Side-chain swaps in a minibinder against a Methylobacterium DUF6894 protein

Our starting design was a helical minibinder of 82 residues, set against a DUF6894 domain-containing protein from Methylobacterium. All structures and binding outcomes here were computational estimates, and none was measured.

The target sequence: MPRFYFDIHDEEWNRDTTGHEFSNLDDAIAQAKRTLPAMALDHLPQNGDHHTVTVLVTDEDGRPVYTATLSFNGLLLGR

The starting binder: SNMEDVLQAIKDIIVASNKGDYLLARSIAKGALAILVDDEGMSKEEAYDFIIDRLREYGEKNKDSYVLLMVNLLEYLKRRSR

Backbone model:
Amino acid sequence: MPRFYFDIHDEEWNRDTTGHEFSNLDDAIAQAKRTLPAMALDHLPQNGDHHTVTVLVTDEDGRPVYTATLSFNGLLLGR
Amino acid sequence: SNMEDVLQAIKDIIVASNKGDYLLARSIAKGALAILVDDEGMSKEEAYDFIIDRLREYGEKNKDSYVLLMVNLLEYLKRRSR
Repeated sequence: MPRFYFDIHDEEWNRDTTGHEFSNLDDAIAQAKRTLPAMALDHLPQNGDHHTVTVLVTDEDGRPVYTATLSFNGLLLGR
Repeated sequence: SNMEDVLQAIKDIIVASNKGDYLLARSIAKGALAILVDDEGMSKEEAYDFIIDRLREYGEKNKDSYVLLMVNLLEYLKRRSR
């Protein structure tokens, strides 16, 4: 089964050195999409008005094959 | 007991992870962490490690990539909690 690596970037890189085997790229993408909101929840109310969390999926050959970003951009509306 | 509740929660995390329901798995893990910290007197780091170690053991033994991805998620949350 192909192995994929799921690196997470917020203020810094959190590298996946283990990897995870999935049946195909579409399955790995589905899991990246499903984990990203769970990672973002911990810092949305606490990190001010602007933060992002990015997942980068890399294959066994070191090639990036998918990326997704969740962004929170709050703006105080006044006059 | 508190420990029986945590061990059941770990089983429930495995089930949720295998459904790809990582929001649910995260929520269950947060509940188990609270029991370990508030009721069992662990540090936050010790509580994360307790859950992570048992999930990793299961995921490696059973070749369960969904559970191992949940371990990766929890290790991220542990680093963020410092």

The binder met the target mainly through its second and fourth helices. From helix 2, Y22, L23, R26 and K30 lay along the target helix between R34 and D42. From helix 4, L69, L73 and Y76 covered target residues including F6, I8, T35 and M39. At one end of that helix, S65 and Y66 sat by target F22, and at the other, R79 and R80 reached the target loop carrying D10, E11 and N14. Each mutant was made from the best design up to that point, which I'll call the parent.

We began with R26E, and relative to the parent, predicted binding deteriorated. The arginine in helix 2 had rested against target A38 and L41, hydrogen-bonded to the A38 backbone and formed a salt bridge with D42. Glutamate kept only the packing against A38 and brought a negative charge close to D42, presumably turning attraction into repulsion.

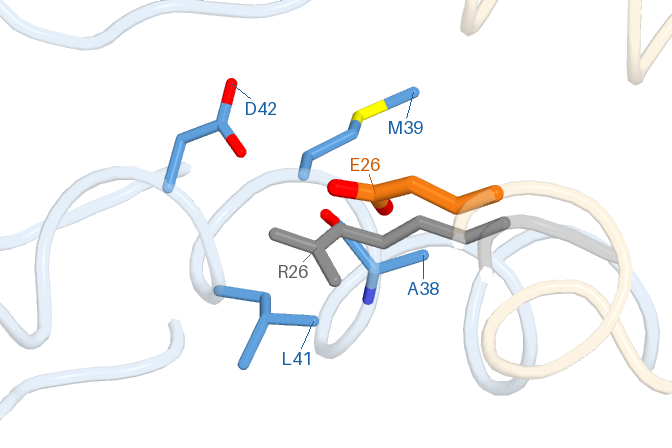
R26E is shown with the old side chain in gray, the new one in orange, and target A38, M39, L41 and D42 in blue. In every panel, a dashed line is a polar contact in that particular model; the text goes by what most predictions agree on, which may be fewer bonds.

The binder was next changed by R26G, and what followed was impaired binding in the model. Glycine, having no side chain, made no lasting contact with the target. Because this swap added no negative charge, it suggested that losing the arginine was costly in itself, although glycine may also have loosened the helix.

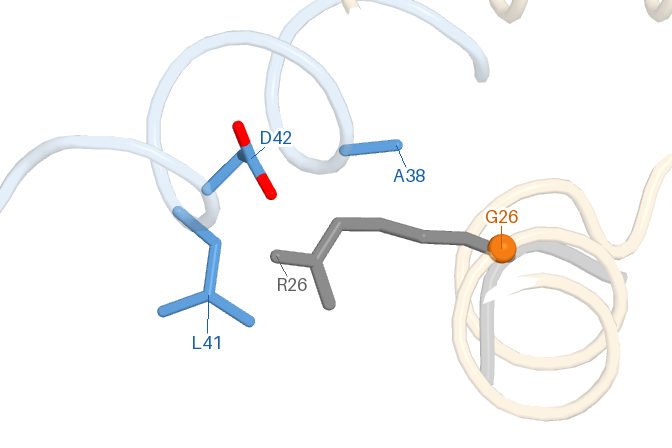
R26G is shown beside target A38, L41 and D42.

Where R80H was made, predicted affinity slipped. Near the end of helix 4, the arginine had formed salt bridges with target D10 and E11 and a hydrogen bond with H43. Histidine merely leaned against H43. Shorter and mostly uncharged, it was probably a poor partner for that acidic loop.

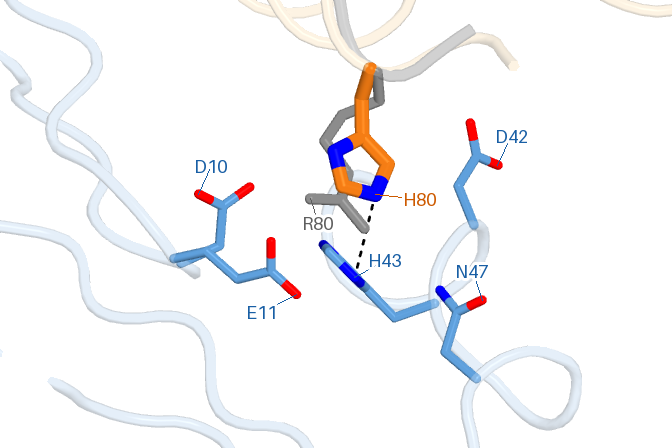
R80H is shown with target D10, E11, D42, H43 and N47.

Relative to the parent, Y76I was predicted to favor complex formation, and it was carried forward. Isoleucine kept the tyrosine's packing against target I8, N14 and M39 but gave up its hydrogen bonds to D10 and H43. Elsewhere, binder Y22 gained a hydrogen bond to target Q31 and binder N72 to target D16, while other contacts lapsed, including the backbone bond from binder K19 to target R34. The smaller side chain may have let the surfaces settle differently.

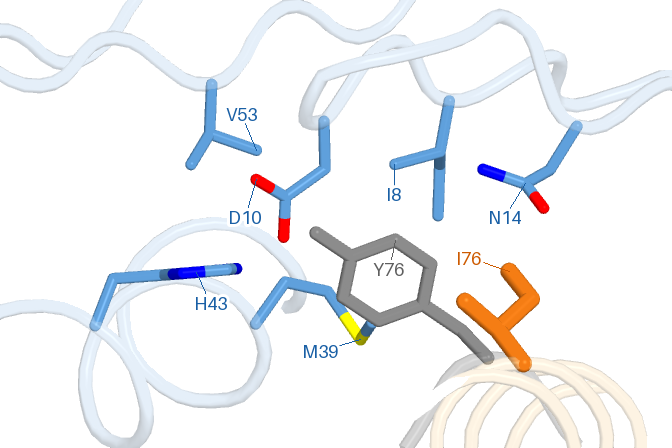
Y76I is shown among target I8, D10, N14, M39 and H43.

Next came K30H, and against this new parent, computed binding stayed about the same. The lysine in helix 2 had formed a salt bridge with target D42, whereas histidine found no stable partner. That bridge seemed dispensable, perhaps because binder R26 still engaged the same carboxylate. The parent kept its lysine.

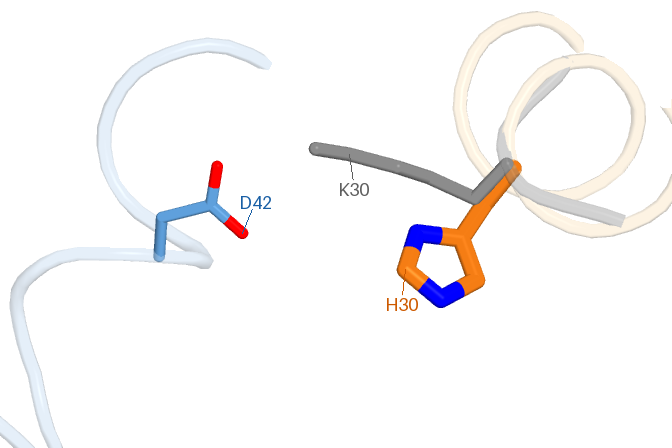
K30H is shown next to target D42.

We then had N72Q, and the predicted result was enhanced binding. The asparagine in helix 4 had hydrogen-bonded to target D16 and H20. Glutamine, longer by a methylene, kept the bond to H20, lay against D16 and reached the backbone of F6 in a target strand. That new hydrogen bond plausibly explained the gain, and the parent now carried N72Q/Y76I.

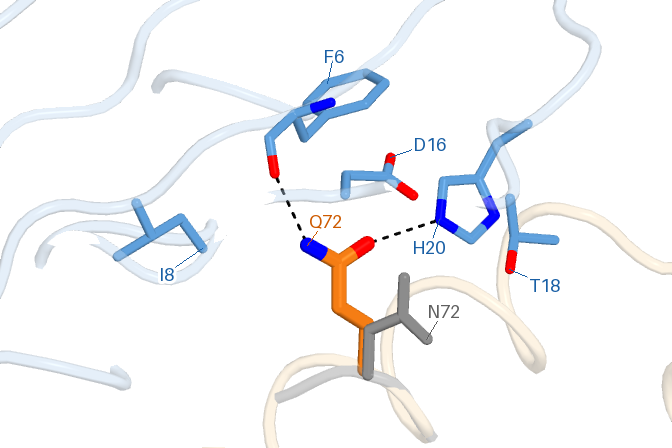
N72Q is shown with target F6, I8, D16, T18 and H20.

With L73V, modelled affinity fell. Valine touched target T35 and M39 from helix 4, as leucine had, so its own contacts offered little explanation. Around it, binder L77 shifted from target M39 to D42, binder L69 picked up target Q31, and binder G20 lost its backbone hydrogen bond to target R34. The cost may have lain in that rearrangement.

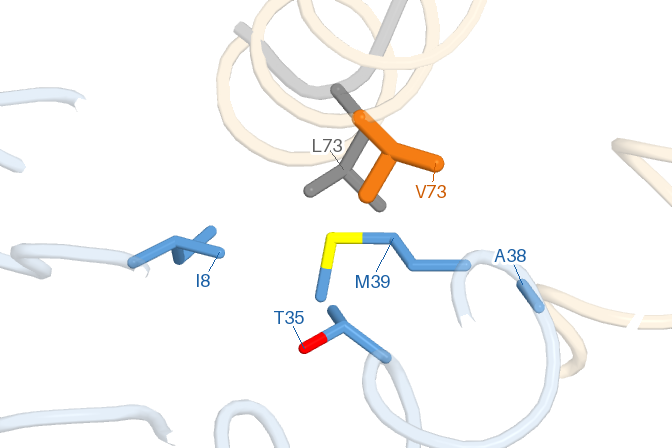
L73V is shown against target I8, T35, A38 and M39.

Compared with the parent, D21P was predicted to disfavor the complex strongly. The aspartate sat in the loop before helix 2 and only grazed target R34. The mutant could not be placed reliably on the target, so there were no new contacts to read. Proline restricts the backbone, and it may have distorted the turn into helix 2.

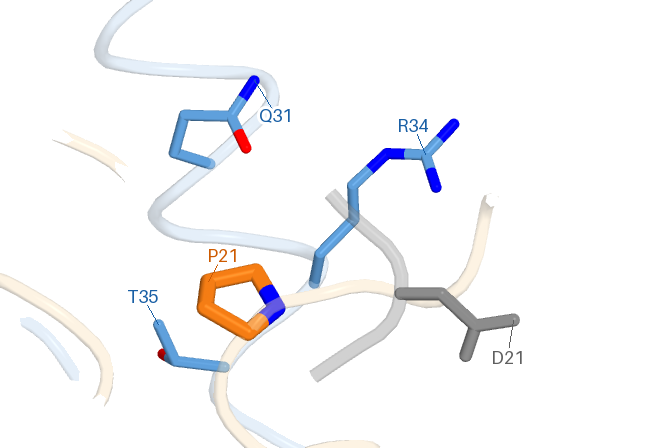
D21P is shown laid onto the earlier design's pose, near target Q31, R34 and T35.

For R79K, predicted binding was essentially unchanged from the parent. Lysine preserved the hydrogen bond from helix 4 to target N14 and added a salt bridge with E12. Salt bridges open to water often contribute little, which might explain the lack of benefit. The swap was not kept.

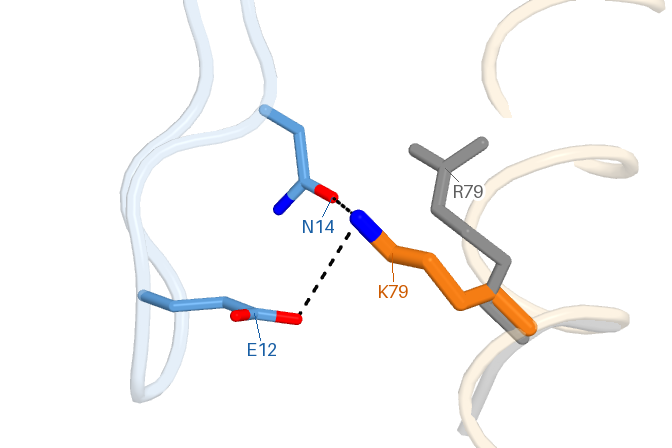
R79K is shown beside target E12 and N14.

The binder was then altered by Q72R, and computed binding weakened. Arginine still bonded to the target F6 backbone and lay against D16, and it also reached the N14 backbone, but the hydrogen bond to H20 was gone. Glutamine's length and neutral amide apparently fitted the space between F6 and H20 better.

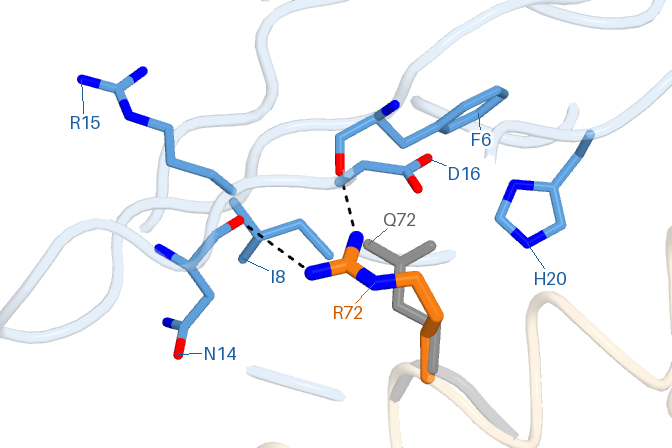
Q72R is shown with target F6, N14, D16 and H20.

Where R26I was introduced, expected affinity dropped. Isoleucine touched target A38, but lost the backbone hydrogen bond there, the contact with L41 and the salt bridge with D42. An acid, a glycine and a hydrophobe had now all fallen short, suggesting that this site rewarded arginine's combination of reach and positive charge.

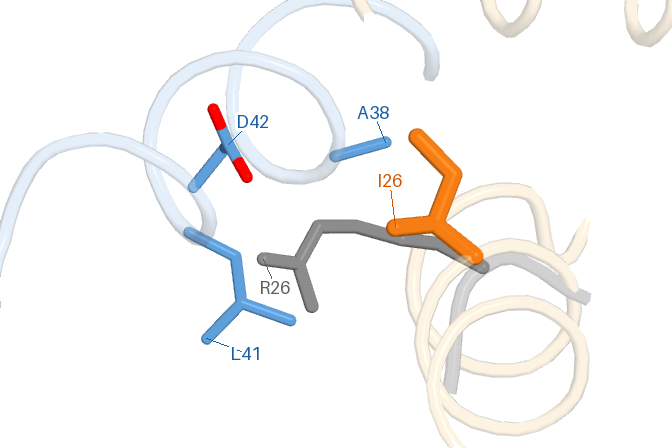
R26I is shown facing target A38, L41 and D42.

Set against the parent, S65V seemed to disfavor complex formation in the model. The serine, early in helix 4, had hydrogen-bonded to the backbone of target E21 while touching F22. Valine rested against H20 and F22 but had no hydroxyl to make that bond, and neighboring binder Y66 lost its contact with F22. Nonpolar packing apparently could not replace the polar link.

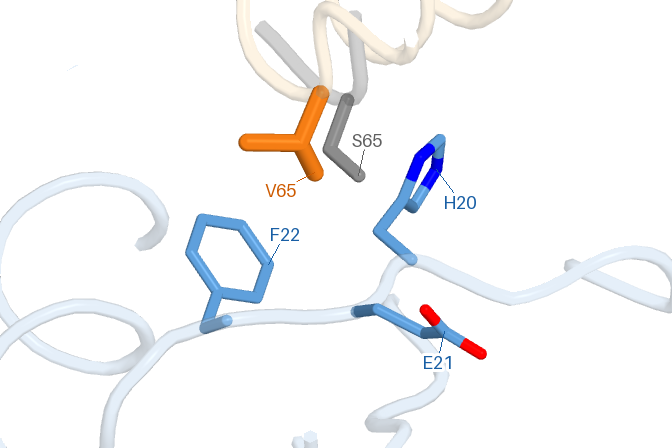
S65V is shown by target H20, E21 and F22.

Next was L23V/S65A/Q72R, and predicted binding deteriorated sharply. In helix 2, V23 retained target P37 and L41 and added A38. Binder A65 touched target F22 but lost the bond to the E21 backbone, and R72 traded hydrogen bonds with target F6 and H20 for bonds to the N14 and R15 backbones. Q72R alone had cost less, so the other swaps probably added to the damage, though their shares could not be separated.

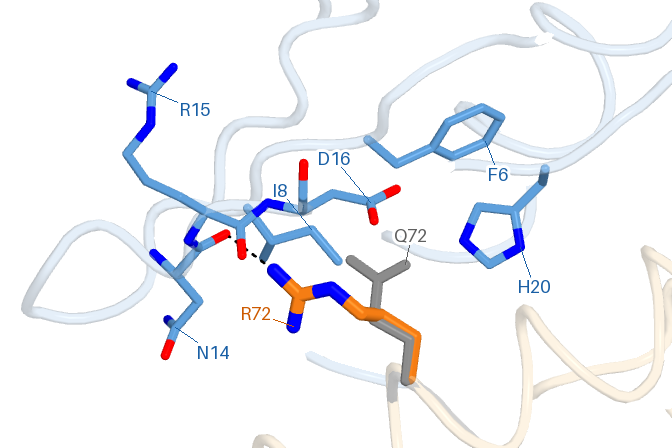
The Q72R swap of this mutant is shown with target F6, N14, R15, D16 and H20.

The swap L69H followed, and with it came a large impairment in predicted binding. The leucine in helix 4 had nestled among target F6, H20 and T35. With histidine, no dependable arrangement of the complex emerged. A flat, polar ring was likely a poor substitute for an aliphatic side chain so central to the interface.

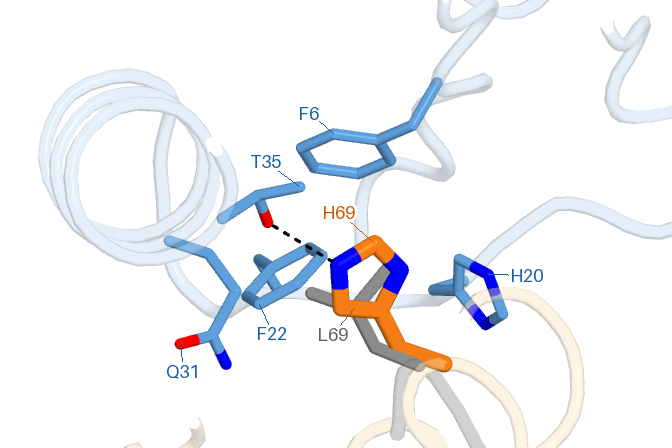
L69H is shown among target F6, H20, F22, Q31 and T35.

Where Y66F/L68E/R80Q was made, computed affinity plunged. All three swaps lay in helix 4. In the parent, Y66 had rested against target F22 and Q31 and hydrogen-bonded to D27, L68 had only brushed target H20, and R80 had engaged target D10 and H43. The swaps removed a hydroxyl, added an acid and took away a positive charge. The mutant's placement was too uncertain to interpret, and no single swap could be blamed.

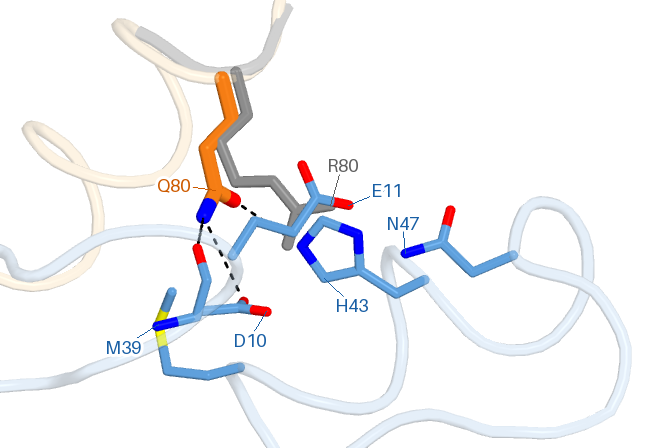
The R80Q swap of this mutant is shown near target D10, E11 and H43.

Relative to the parent, S65D/L73V/I76Y was predicted to favor the complex, and it became the new parent, with Q72 retained. Aspartate kept the hydrogen bond to the target E21 backbone and lay against H20 and E21, despite the nearby like charge. V73 still met target T35 and M39, and the restored Y76 regained its hydrogen bonds to target D10 and H43. Binder L23, L69 and L77 picked up target A38, Q31 and D42 respectively, while binder G20 and Y22 let go of R34 and Q31.

Remember that L73V alone had lowered predicted binding, and that isoleucine had earlier beaten tyrosine at position 76. It would be tempting to credit S65D, but no mutant isolated it, and the swaps may have worked only in combination.

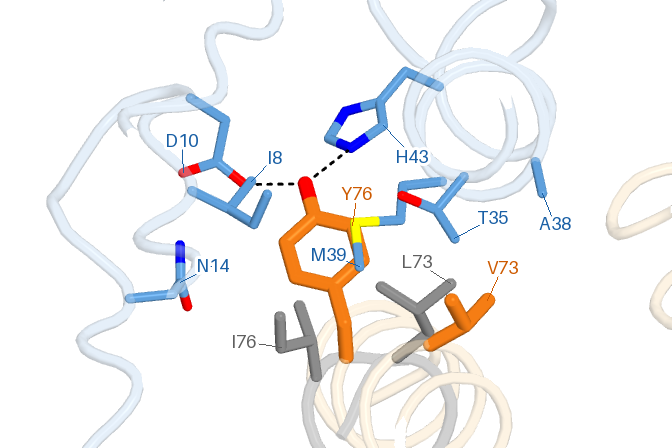
I76Y and L73V are shown with target I8, D10, N14, T35, M39 and H43.

With D65M, modelled binding deteriorated greatly from that parent. Methionine touched target F22 but gave up the contacts with H20 and E21, including the backbone hydrogen bond. Neither relief of the like-charge pairing nor new contacts from binder Y22 and L23 made up for it. As with valine and alanine, the missing bond to the E21 backbone was a likely cause.

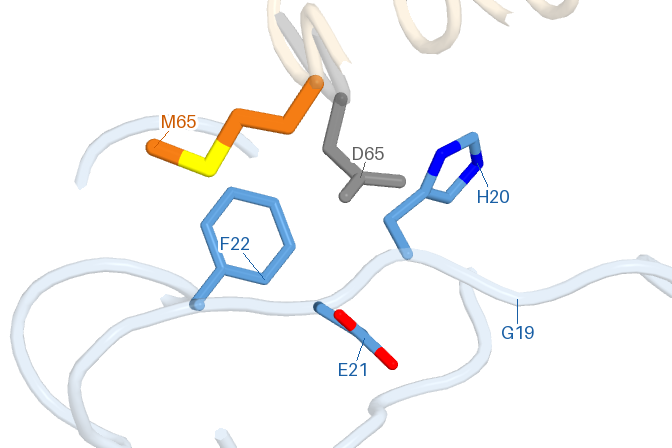
D65M is shown alongside target G19, H20, E21 and F22.

The binder was also changed by L77F, and weaker binding was predicted. The leucine in helix 4 had lain against target M39 and D42, and phenylalanine kept these and added A38. The contacts did not explain the loss, though the ring may have been too bulky beside the target helix.

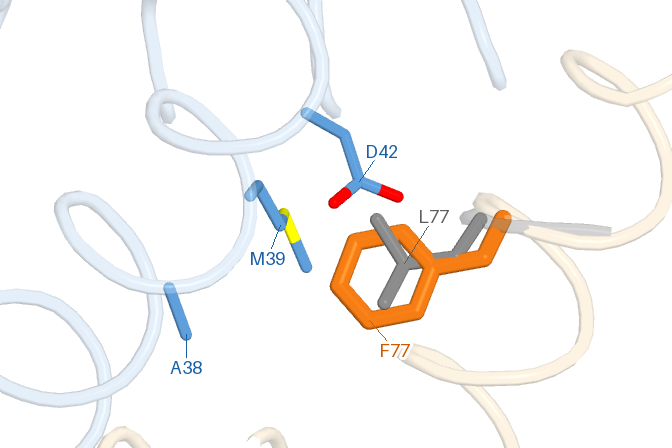
L77F is shown against target A38, M39 and D42.

The best design overall therefore carried S65D/N72Q/L73V, with position 76 back at its original tyrosine. Its predicted binding was far better than that of the starting design, and its interface was modelled with confidence.

Its sequence: SNMEDVLQAIKDIIVASNKGDYLLARSIAKGALAILVDDEGMSKEEAYDFIIDRLREYGEKNKDDYVLLMVQVLEYLKRRSR

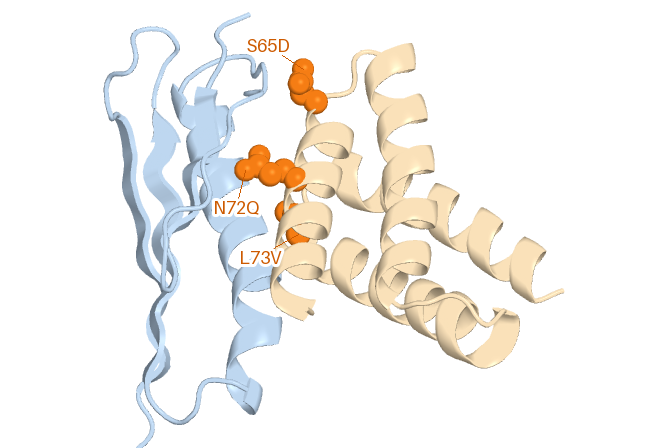
The whole final complex is shown with the target in pale blue, the binder in pale orange and the side chains that differ from the start as orange spheres.

So what did this target want from a binder? On helix 2, the predictions favored arginine at 26, reaching across target A38 and L41 to D42, over an acid, a hydrophobe or glycine. On helix 4, they favored a small hydrogen-bonding residue at 65, serine or aspartate, for the target E21 backbone; leucine at 69 against target F6, H20 and T35; glutamine at 72 to link target F6 and H20; and arginine at 80 facing target D10, E11 and H43. Binder Y22, L23 and Y66 also lined the interface, but were never swapped alone.

Around target M39, the preferred packing depended on context. Binder L73 did better alongside S65 and I76, yet the best design combined V73 with D65 and Y76. Positions 30 and 79 tolerated the swaps tried. The predictions argued against a nonpolar side chain at 65, histidine at 69 or 80, arginine at 72, phenylalanine at 77 and proline in the loop at 21.